# An antibody Fv against a DUF493 protein

The starting design is an antibody Fv whose loops sit across the helices and adjoining loops of a DUF493 domain-containing protein from Campylobacterota. All structures and binding outcomes here are computed, not measured.

Target: MKELKDFDQKVKIEYPTIWRYKVIGENAKKTREAIESVTNRPTTITFSKQSNRGKYQSFNADIMVHSEEERENIYQELKAHKDVKMVL

Starting design: VH: QVQLVQSGAEVKKPGSSVKVSCKASGYTSLTPEVSWVRQAPGQGLEYLGIINIVSGYTNYNEKFKGRVTITADKSTSTAYMELSSLRSEDTAVYYCARNIVPSKKFPDHTYVWGQGTMVTVSS VL: DVVMTQSPLSLPVTLGQPASISCRSSQSLLLSNGFTYLYWFQQRPGQSPRRLIYKVSNRDSGVPDRFSGSGSGTDFTLKISRVEAEDVGVYYCMQNLQEPPTFGQGTKLEIK

Co-folded model of the target and the binder:
Amino acid sequence: MKELKDFDQKVKIEYPTIWRYKVIGENAKKTREAIESVTNRPTTITFSKQSNRGKYQSFNADIMVHSEEERENIYQELKAHKDVKMVL
Amino acid sequence: QVQLVQSGAEVKKPGSSVKVSCKASGYTSLTPEVSWVRQAPGQGLEYLGIINIVSGYTNYNEKFKGRVTITADKSTSTAYMELSSLRSEDTAVYYCARNIVPSKKFPDHTYVWGQGTMVTVSS
Amino acid sequence: DVVMTQSPLSLPVTLGQPASISCRSSQSLLLSNGFTYLYWFQQRPGQSPRRLIYKVSNRDSGVPDRFSGSGSGTDFTLKISRVEAEDVGVYYCMQNLQEPPTFGQGTKLEIK
């Protein structure tokens, strides 16, 4: 099975595309608000799972991205957000 | 402190075009989307379009039927709005605006507007 | 386009008294992600607009807590619990669910 890292290195991504970010935070409402804040367009947000012991909530954010630079920029904005613990 | 600085006022003749600039100064916490909104004298607010200055993606209000073109220069973090085939009803103040989202370093959640650019279209 | 209708268009208010501004959209602003895409802006005389409220009820940083937003679906309200002299200006609601974003006509708040 190929790892995600190996897949990205070998596959040219065609833009525009919908990219899935996994966004992890301690507060479900604030984490969802963080996802909505990084674009001017409404985003599809679905619950992914609760962490071990219930401390963290994980959401999938499906965001239309128009270039590799935009994809990386959204990752960095999510990662920097005060209510986001981790982005995968 | 984040500011959006727009180019100065312009007086234009009908049929010409105008290009307004919008440059961020200060923090780097702004999202890459730049929105353009106008306001005719004594009137309400009207959306023109948006650009993502990282990707170049744009979306326009169809009302302007291809007369509006929004561009960006990534290296200077400057967005431009050009309106062509100007008419007297295009006389308005043109604003750019950008979102600031809370970060660990800068926790404020705000929406920043440029100072506005008056465009007067008269013969 | 989504039509945003504000009421009243002119709102004279006595200092220290509450004020309420209504906004109605021609279609629901609720998306299946659970968010409602309704925003409120204030424009003081001679100034650029300022966002007060995002997504119905959330105040931007620096907005006094005397401003509150509420509503759902197609009907929304901005309330000012105690009007101050600095609150004079025009208030706009805006939807950002469907492109293009659209604004209400504005409500002019004046001190009588």
């Amino acid at each position: 099975m190929k790892e995600l890292k190996d897949f990205d290195q070998k596959v040219k991504i065609e833009y525009p595309t919908i990219w899935r970010y996994k966004v992890i935070g301690e507060n479900a409402k604030k984490t969802r608000e963080a996802i909505e804040s990084v674009t001017n367009r409404p985003t599809t947000i679905t619950f992914s799972k609760q962490s071990n012991r219930g401390k963290y909530q994980s959401f999938n954010a499906d965001i239309m991205v128009h270039s590799e630079e935009e994809r990386e920029n959204i990752y960095q904005e999510l990662k920097a957000h005060k209510d986001v613990k981790m982005v995968l | 402190q984040v500011q959006l600085v727009q180019s100065g006022a312009e007086v234009k003749k009908p049929g010409s075009s105008v290009k307004v600039s919008c440059k961020a100064s200060g923090y780097t916490s702004l999202t890459p989307e730049v929105s353009w909104v106008r306001q005719a004298p004594g009137q309400g607010l009207e959306y023109l379009g948006i650009i993502n200055i990282v990707s170049g993606y744009t979306n326009y209000n169809e009302k302007f039927k291809g007369r509006v073109t929004i561009t960006a220069d990534k290296s200077t973090s400057t967005a431009y709005m050009e309106l062509s085939s100007l008419r007297s009803e295009d006389t308005a103040v043109y604003y750019c605006a950008r979102n600031i989202v809370p970060s660990k370093k800068f926790p404020d959640h705000t929406y920043v507007w440029g100072q506005g650019t008056m465009v007067t279209v008269s013969s | 386009d989504v039509v945003m209708t504000q009421s009243p268009l002119s709102l004279p208010v006595t200092l220290g008294q509450p004020a309420s501004i209504s906004c109605r959209s021609s279609q629901s602003l609720l998306l299946s992600n659970g968010f409602t895409y309704l925003y409120w802006f204030q424009q003081r005389p001679g100034q650029s607009p300022r966002r007060l409220i995002y997504k119905v009820s959330n105040r931007d940083s620096g907005v006094p807590d005397r401003f509150s937003g509420s509503g759902s679906g197609t009907d929304f309200t901005l309330k000012i619990s105690r009007v101050e002299a600095e609150d004079v200006g025009v208030y706009y609601c805006m939807q950002n669910l469907q492109e293009p974003p659209t604004f209400g006509q504005g409500t002019k708040l004046e001190i009588k």

Residues are numbered sequentially along each chain, without an antibody scheme. CDR-H2 lies against target H66, E69, E70 and N73, while CDR-H3 follows target A80 through K82. Heavy E33 and I50 meet target N40, and the light chain gathers around target E36. Each candidate is compared with its parent, the best design so far.

## CDR-H1 and CDR-H3

Do heavy E33Y and S103T together make a stronger binder, a weaker one, or no difference?

Prediction: A stronger binder, which becomes the parent. Heavy Y33 keeps the glutamate's contact with target N40 and also reaches T39, while heavy T103 rests on target A80 as the serine did. The broad, uncharged ring may cover this loop better, but neither mutation is tested alone.

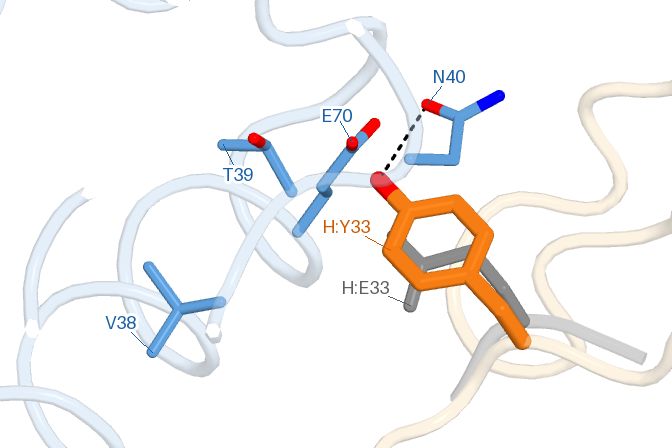
Heavy E33Y, with the old side chain in gray, the new one in orange, and target V38, T39, N40 and E70 in blue. Throughout, dashed lines are the polar contacts of just the one model drawn; only those that persist from model to model count as bonds in the text.

Should you prioritize heavy P32A when choosing binders to make?

Prediction: Yes; binding rises sharply, and the mutation is kept. Proline only grazes target N73 and E77, whereas alanine hydrogen-bonds to E77 through its backbone. Proline has no amide hydrogen and constrains the loop, so replacing it plausibly allows this bond. Among other shifts, heavy N52 gains contact with target E70, and the light L97 backbone bonds to target R41.

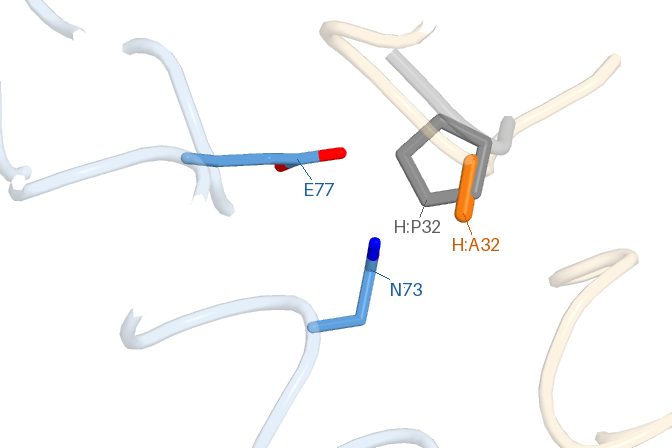
Heavy P32A beside target N73 and E77.

Does heavy N99D damage the interface?

Prediction: Yes, binding likely suffers badly, so the parent stays. Asparagine hydrogen-bonds to the backbone of target S37, but aspartate finds no lasting partner. The salt bridge from light K55 to target E36 also disappears. Aspartate cannot donate a hydrogen bond, and its charge may be unwelcome beside this acidic helix.

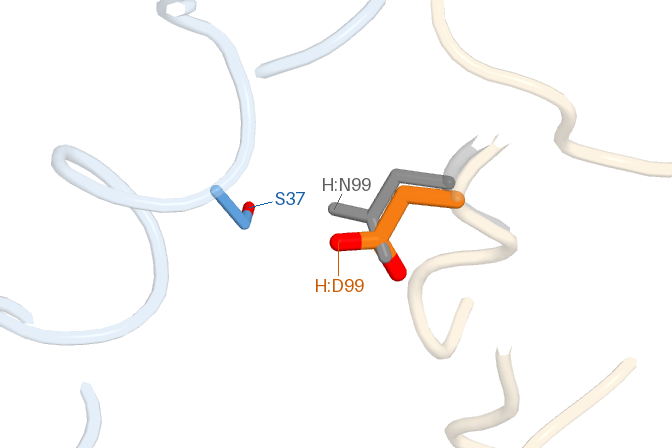
Heavy N99D beside target S37.

Where would you place heavy Y111L: stronger, weaker or unchanged?

Prediction: Stronger, and this candidate is the new parent. Neither side chain holds a contact with the target, so the effect may be indirect, through the shape of CDR-H3. Heavy V101 moves from target S37 to E77, and light N96 gains a hydrogen bond to target R41. Heavy N99 and K104 lose bonds to the target backbone at S37 and K79, which suggests that the S37 bond itself is dispensable.

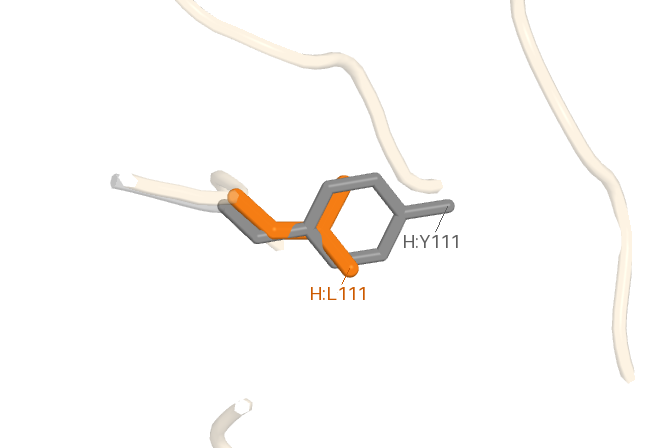
Heavy Y111L, with no target residue near enough to draw.

Does heavy K104E deserve priority?

Prediction: No particular reason; binding is about the same, and the parent stays. Lysine and glutamate both lie against target K82. Reversing the charge might seem to invite a salt bridge, but none appears.

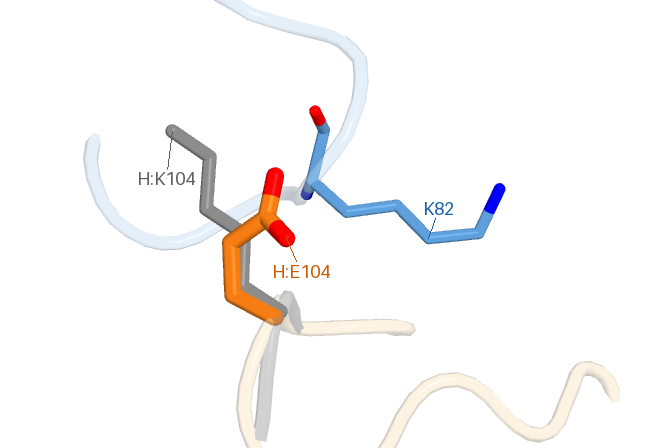
Heavy K104E beside target K82.

## The light chain and CDR-H1

Would light K55N harm the interface?

Prediction: Yes, binding likely suffers, and the lysine is retained. In CDR-L2, it lies against target E36 and forms a salt bridge with it. The shorter, neutral asparagine merely brushes target P42, and the Fv sits differently. The charge pair probably helps hold the light chain in position.

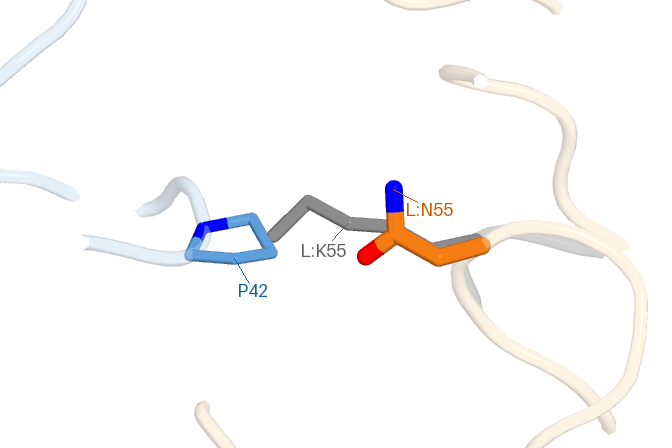
Light K55N near target P42, with the parent overlaid on the new pose.

Is the heavy T31Q candidate stronger, weaker or no different?

Prediction: Essentially no different, so it is set aside. Threonine skims target S37 and E77, while the longer glutamine hydrogen-bonds to the target backbone at S37 and T39. Losses elsewhere may cancel that gain: heavy Y33 leaves target T39, heavy V101 leaves target H81, and light N96 drops its bond to target R41.

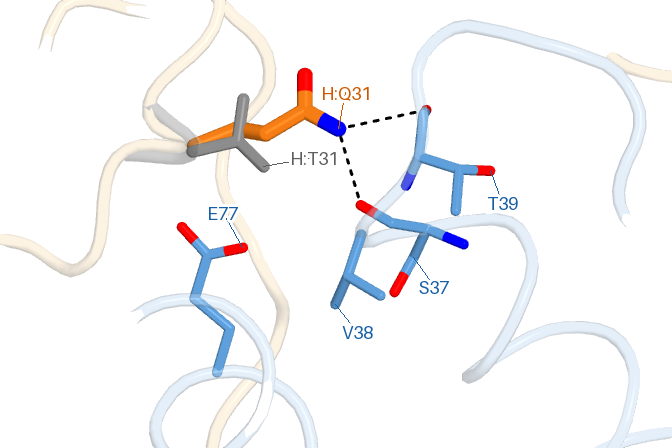
Heavy T31Q with target S37, V38, T39 and E77.

Should a candidate with heavy A32S and light E99Y move up your list?

Prediction: No, move it down; binding falls. Heavy S32 keeps the backbone bond to target E77 and adds a hydrogen bond to N73. In CDR-L3, however, tyrosine gives up the glutamate's packing and salt bridge with target R41. Packing elsewhere against target E36, N40 and P42 also thins. The lost charge pair is a plausible cause, though the two mutations cannot be judged separately.

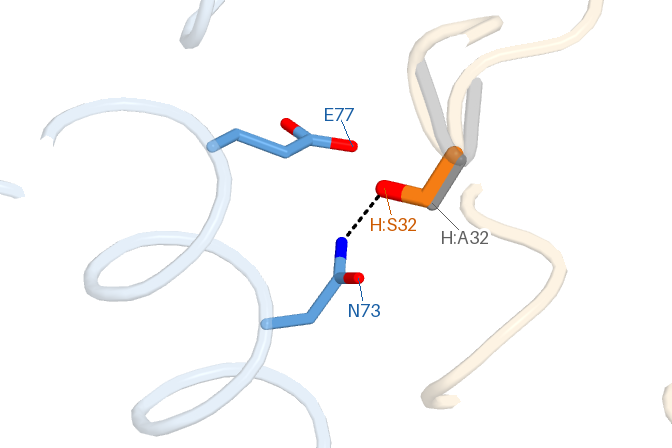
Heavy A32S beside target N73 and E77.

Do light F35Y and Y54T hurt the interface?

Prediction: No, binding likely holds, though neither is carried forward. Light Y35 preserves the ring's contacts with target R32, E33 and E36 and adds a hydrogen bond to E33. In the framework, light Y54T removes a faint contact with the same glutamate. The effects may be small, or they may offset each other.

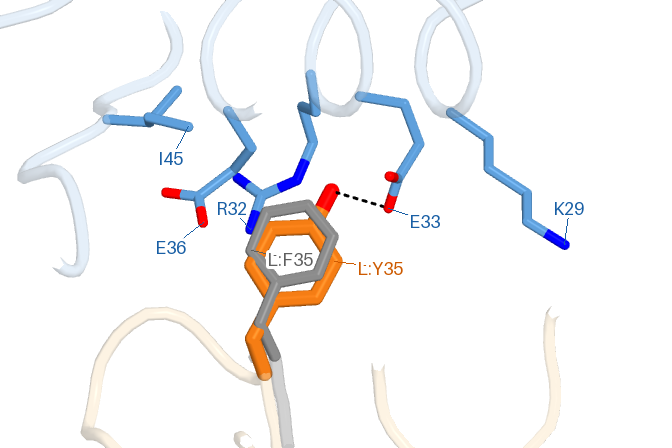
Light F35Y among target K29, R32, E33, E36 and I45.

## Around CDR-H2 and the CDR3 loops

How would you sort heavy L30V with N52S: stronger, weaker or unchanged?

Prediction: Weaker, so the parent stays. Heavy position 30 only grazes target E77 with either side chain. At heavy 52, serine replaces packing against target E70 with a hydrogen bond. Heavy K74 gains contact with target E69, but heavy A32 loses its backbone bond to target E77. That loss may matter, whichever mutation causes it.

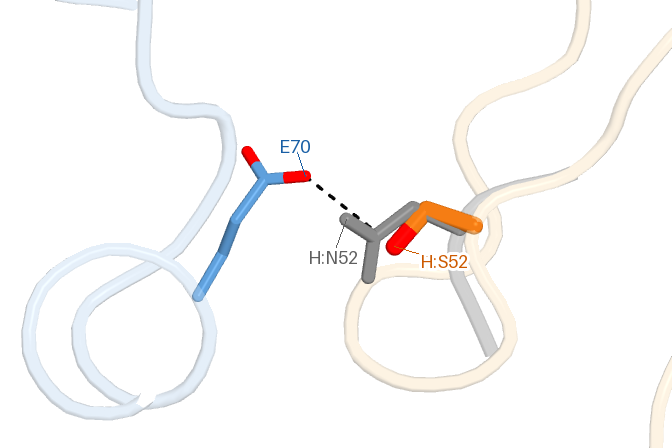
Heavy N52S beside target E70.

Is heavy I50S worth prioritizing?

Prediction: No, pass it over; binding falls steeply. Isoleucine presses against target N40, while serine makes no stable contact, and light L31 also parts from target P42. A small polar side chain probably leaves this target loop without support.

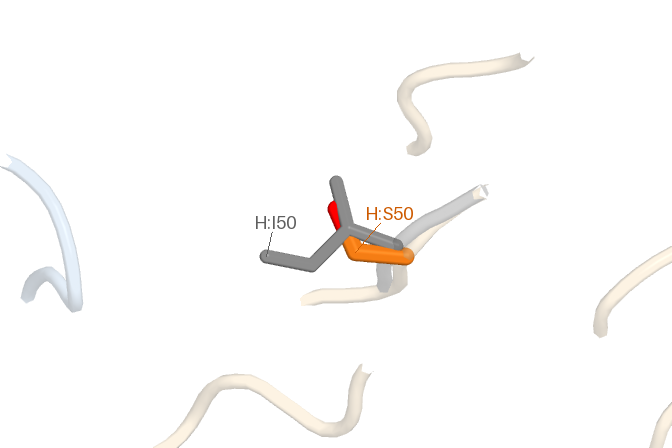
Heavy I50S, with the parent overlaid on the new pose and no target residue near enough to draw.

Will the interface suffer from heavy T103A?

Prediction: No, binding likely holds, and the parent is unchanged. Threonine rests on target A80, whereas alanine only brushes A80 and K82. That bit of CDR-H3 packing seems to contribute little.

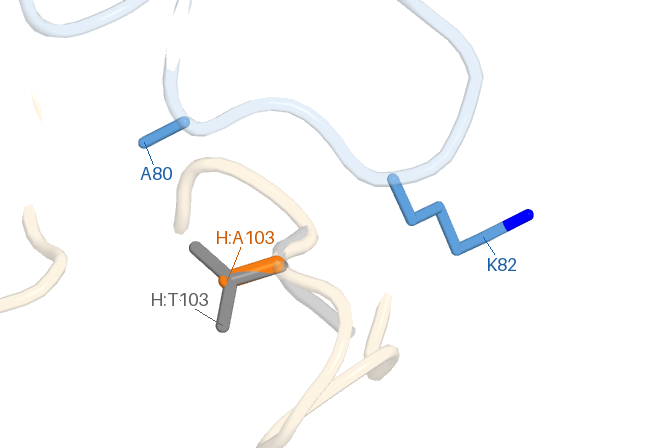
Heavy T103A beside target A80 and K82.

Do heavy S35G and N52F strengthen binding, weaken it, or leave it alone?

Prediction: They weaken it greatly, and both are dropped. Heavy 35 has no lasting target contact either way, while heavy 52 switches from target E70 to R41. Heavy S29 and L30 gain contacts with target E77 and N73, but heavy A32, Y33 and I50 lose theirs with target E77, T39 and N40, respectively. The bulky ring may crowd the site, or glycine may loosen the base of CDR-H1.

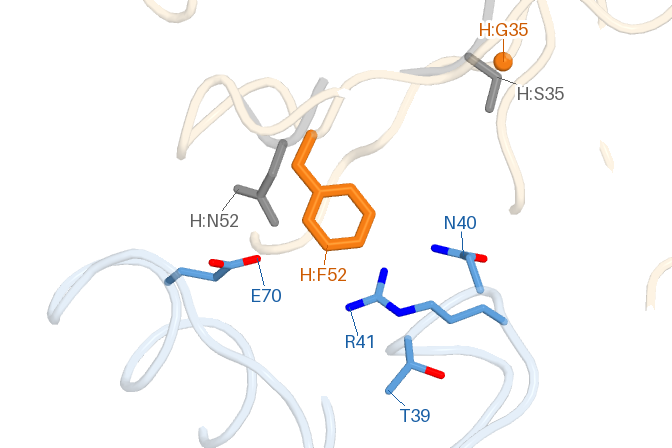
Heavy N52F and S35G with target T39, N40, R41 and E70.

Would you put light L97Y ahead of the parent?

Prediction: There is little reason to; binding is about the same. Both residues hydrogen-bond to target R41 through the backbone, which probably explains why the swap matters little.

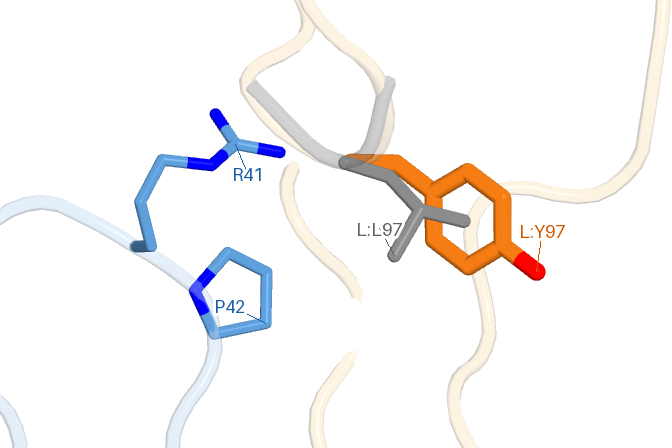
Light L97Y beside target R41 and P42.

Does heavy I50V compromise the interface?

Prediction: No, binding likely holds, and the parent stays. Valine is smaller than isoleucine but still sits against target N40. Set beside the serine result, this suggests that a branched, nonpolar side chain able to reach N40 is enough.

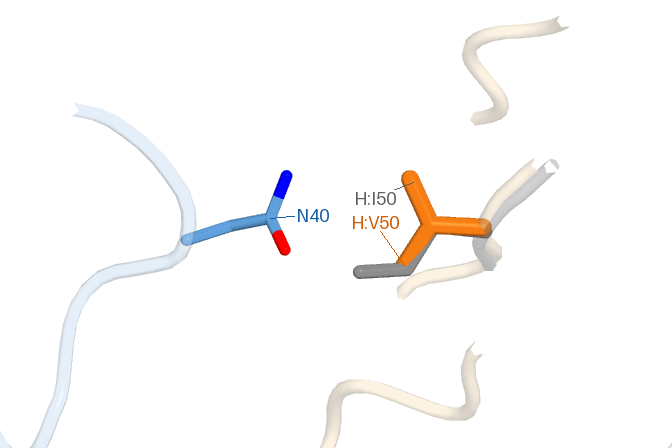
Heavy I50V beside target N40.

## The whole interface

The best design carries heavy P32A, E33Y, S103T and Y111L, and is predicted to bind far better than the start.

Its sequence: VH: QVQLVQSGAEVKKPGSSVKVSCKASGYTSLTAYVSWVRQAPGQGLEYLGIINIVSGYTNYNEKFKGRVTITADKSTSTAYMELSSLRSEDTAVYYCARNIVPTKKFPDHTLVWGQGTMVTVSS VL: DVVMTQSPLSLPVTLGQPASISCRSSQSLLLSNGFTYLYWFQQRPGQSPRRLIYKVSNRDSGVPDRFSGSGSGTDFTLKISRVEAEDVGVYYCMQNLQEPPTFGQGTKLEIK

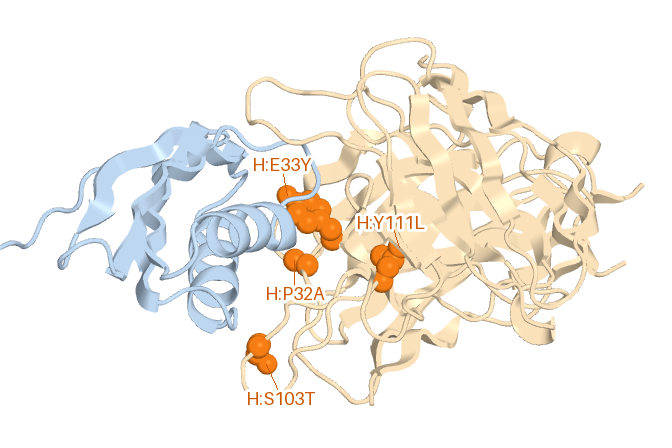
The final complex, with the target in pale blue, the binder in pale orange, and side chains that differ from the start as orange spheres.

On the heavy chain, the predictions favor alanine over proline at 32, with its backbone bonded to target E77, and isoleucine or valine at 50 against target N40. Tyrosine at heavy 33 covers target T39 and N40, though its benefit is seen only alongside heavy S103T. They also favor leucine at heavy 111 and keeping asparagine at heavy 99 and, less certainly, heavy 52.

On the light chain, they favor complementary charges: K55 for target E36 and probably E99 for target R41. Either phenylalanine or tyrosine at light 35 covers the target helix. Heavy 31, 103 and 104 and light 97 tolerate the replacements tried.

To preserve predicted binding, avoid aspartate at heavy 99, serine at heavy 50, and mutations that break those salt bridges or pull heavy A32 from target E77. An extra hydrogen bond alone is no assurance of a better design.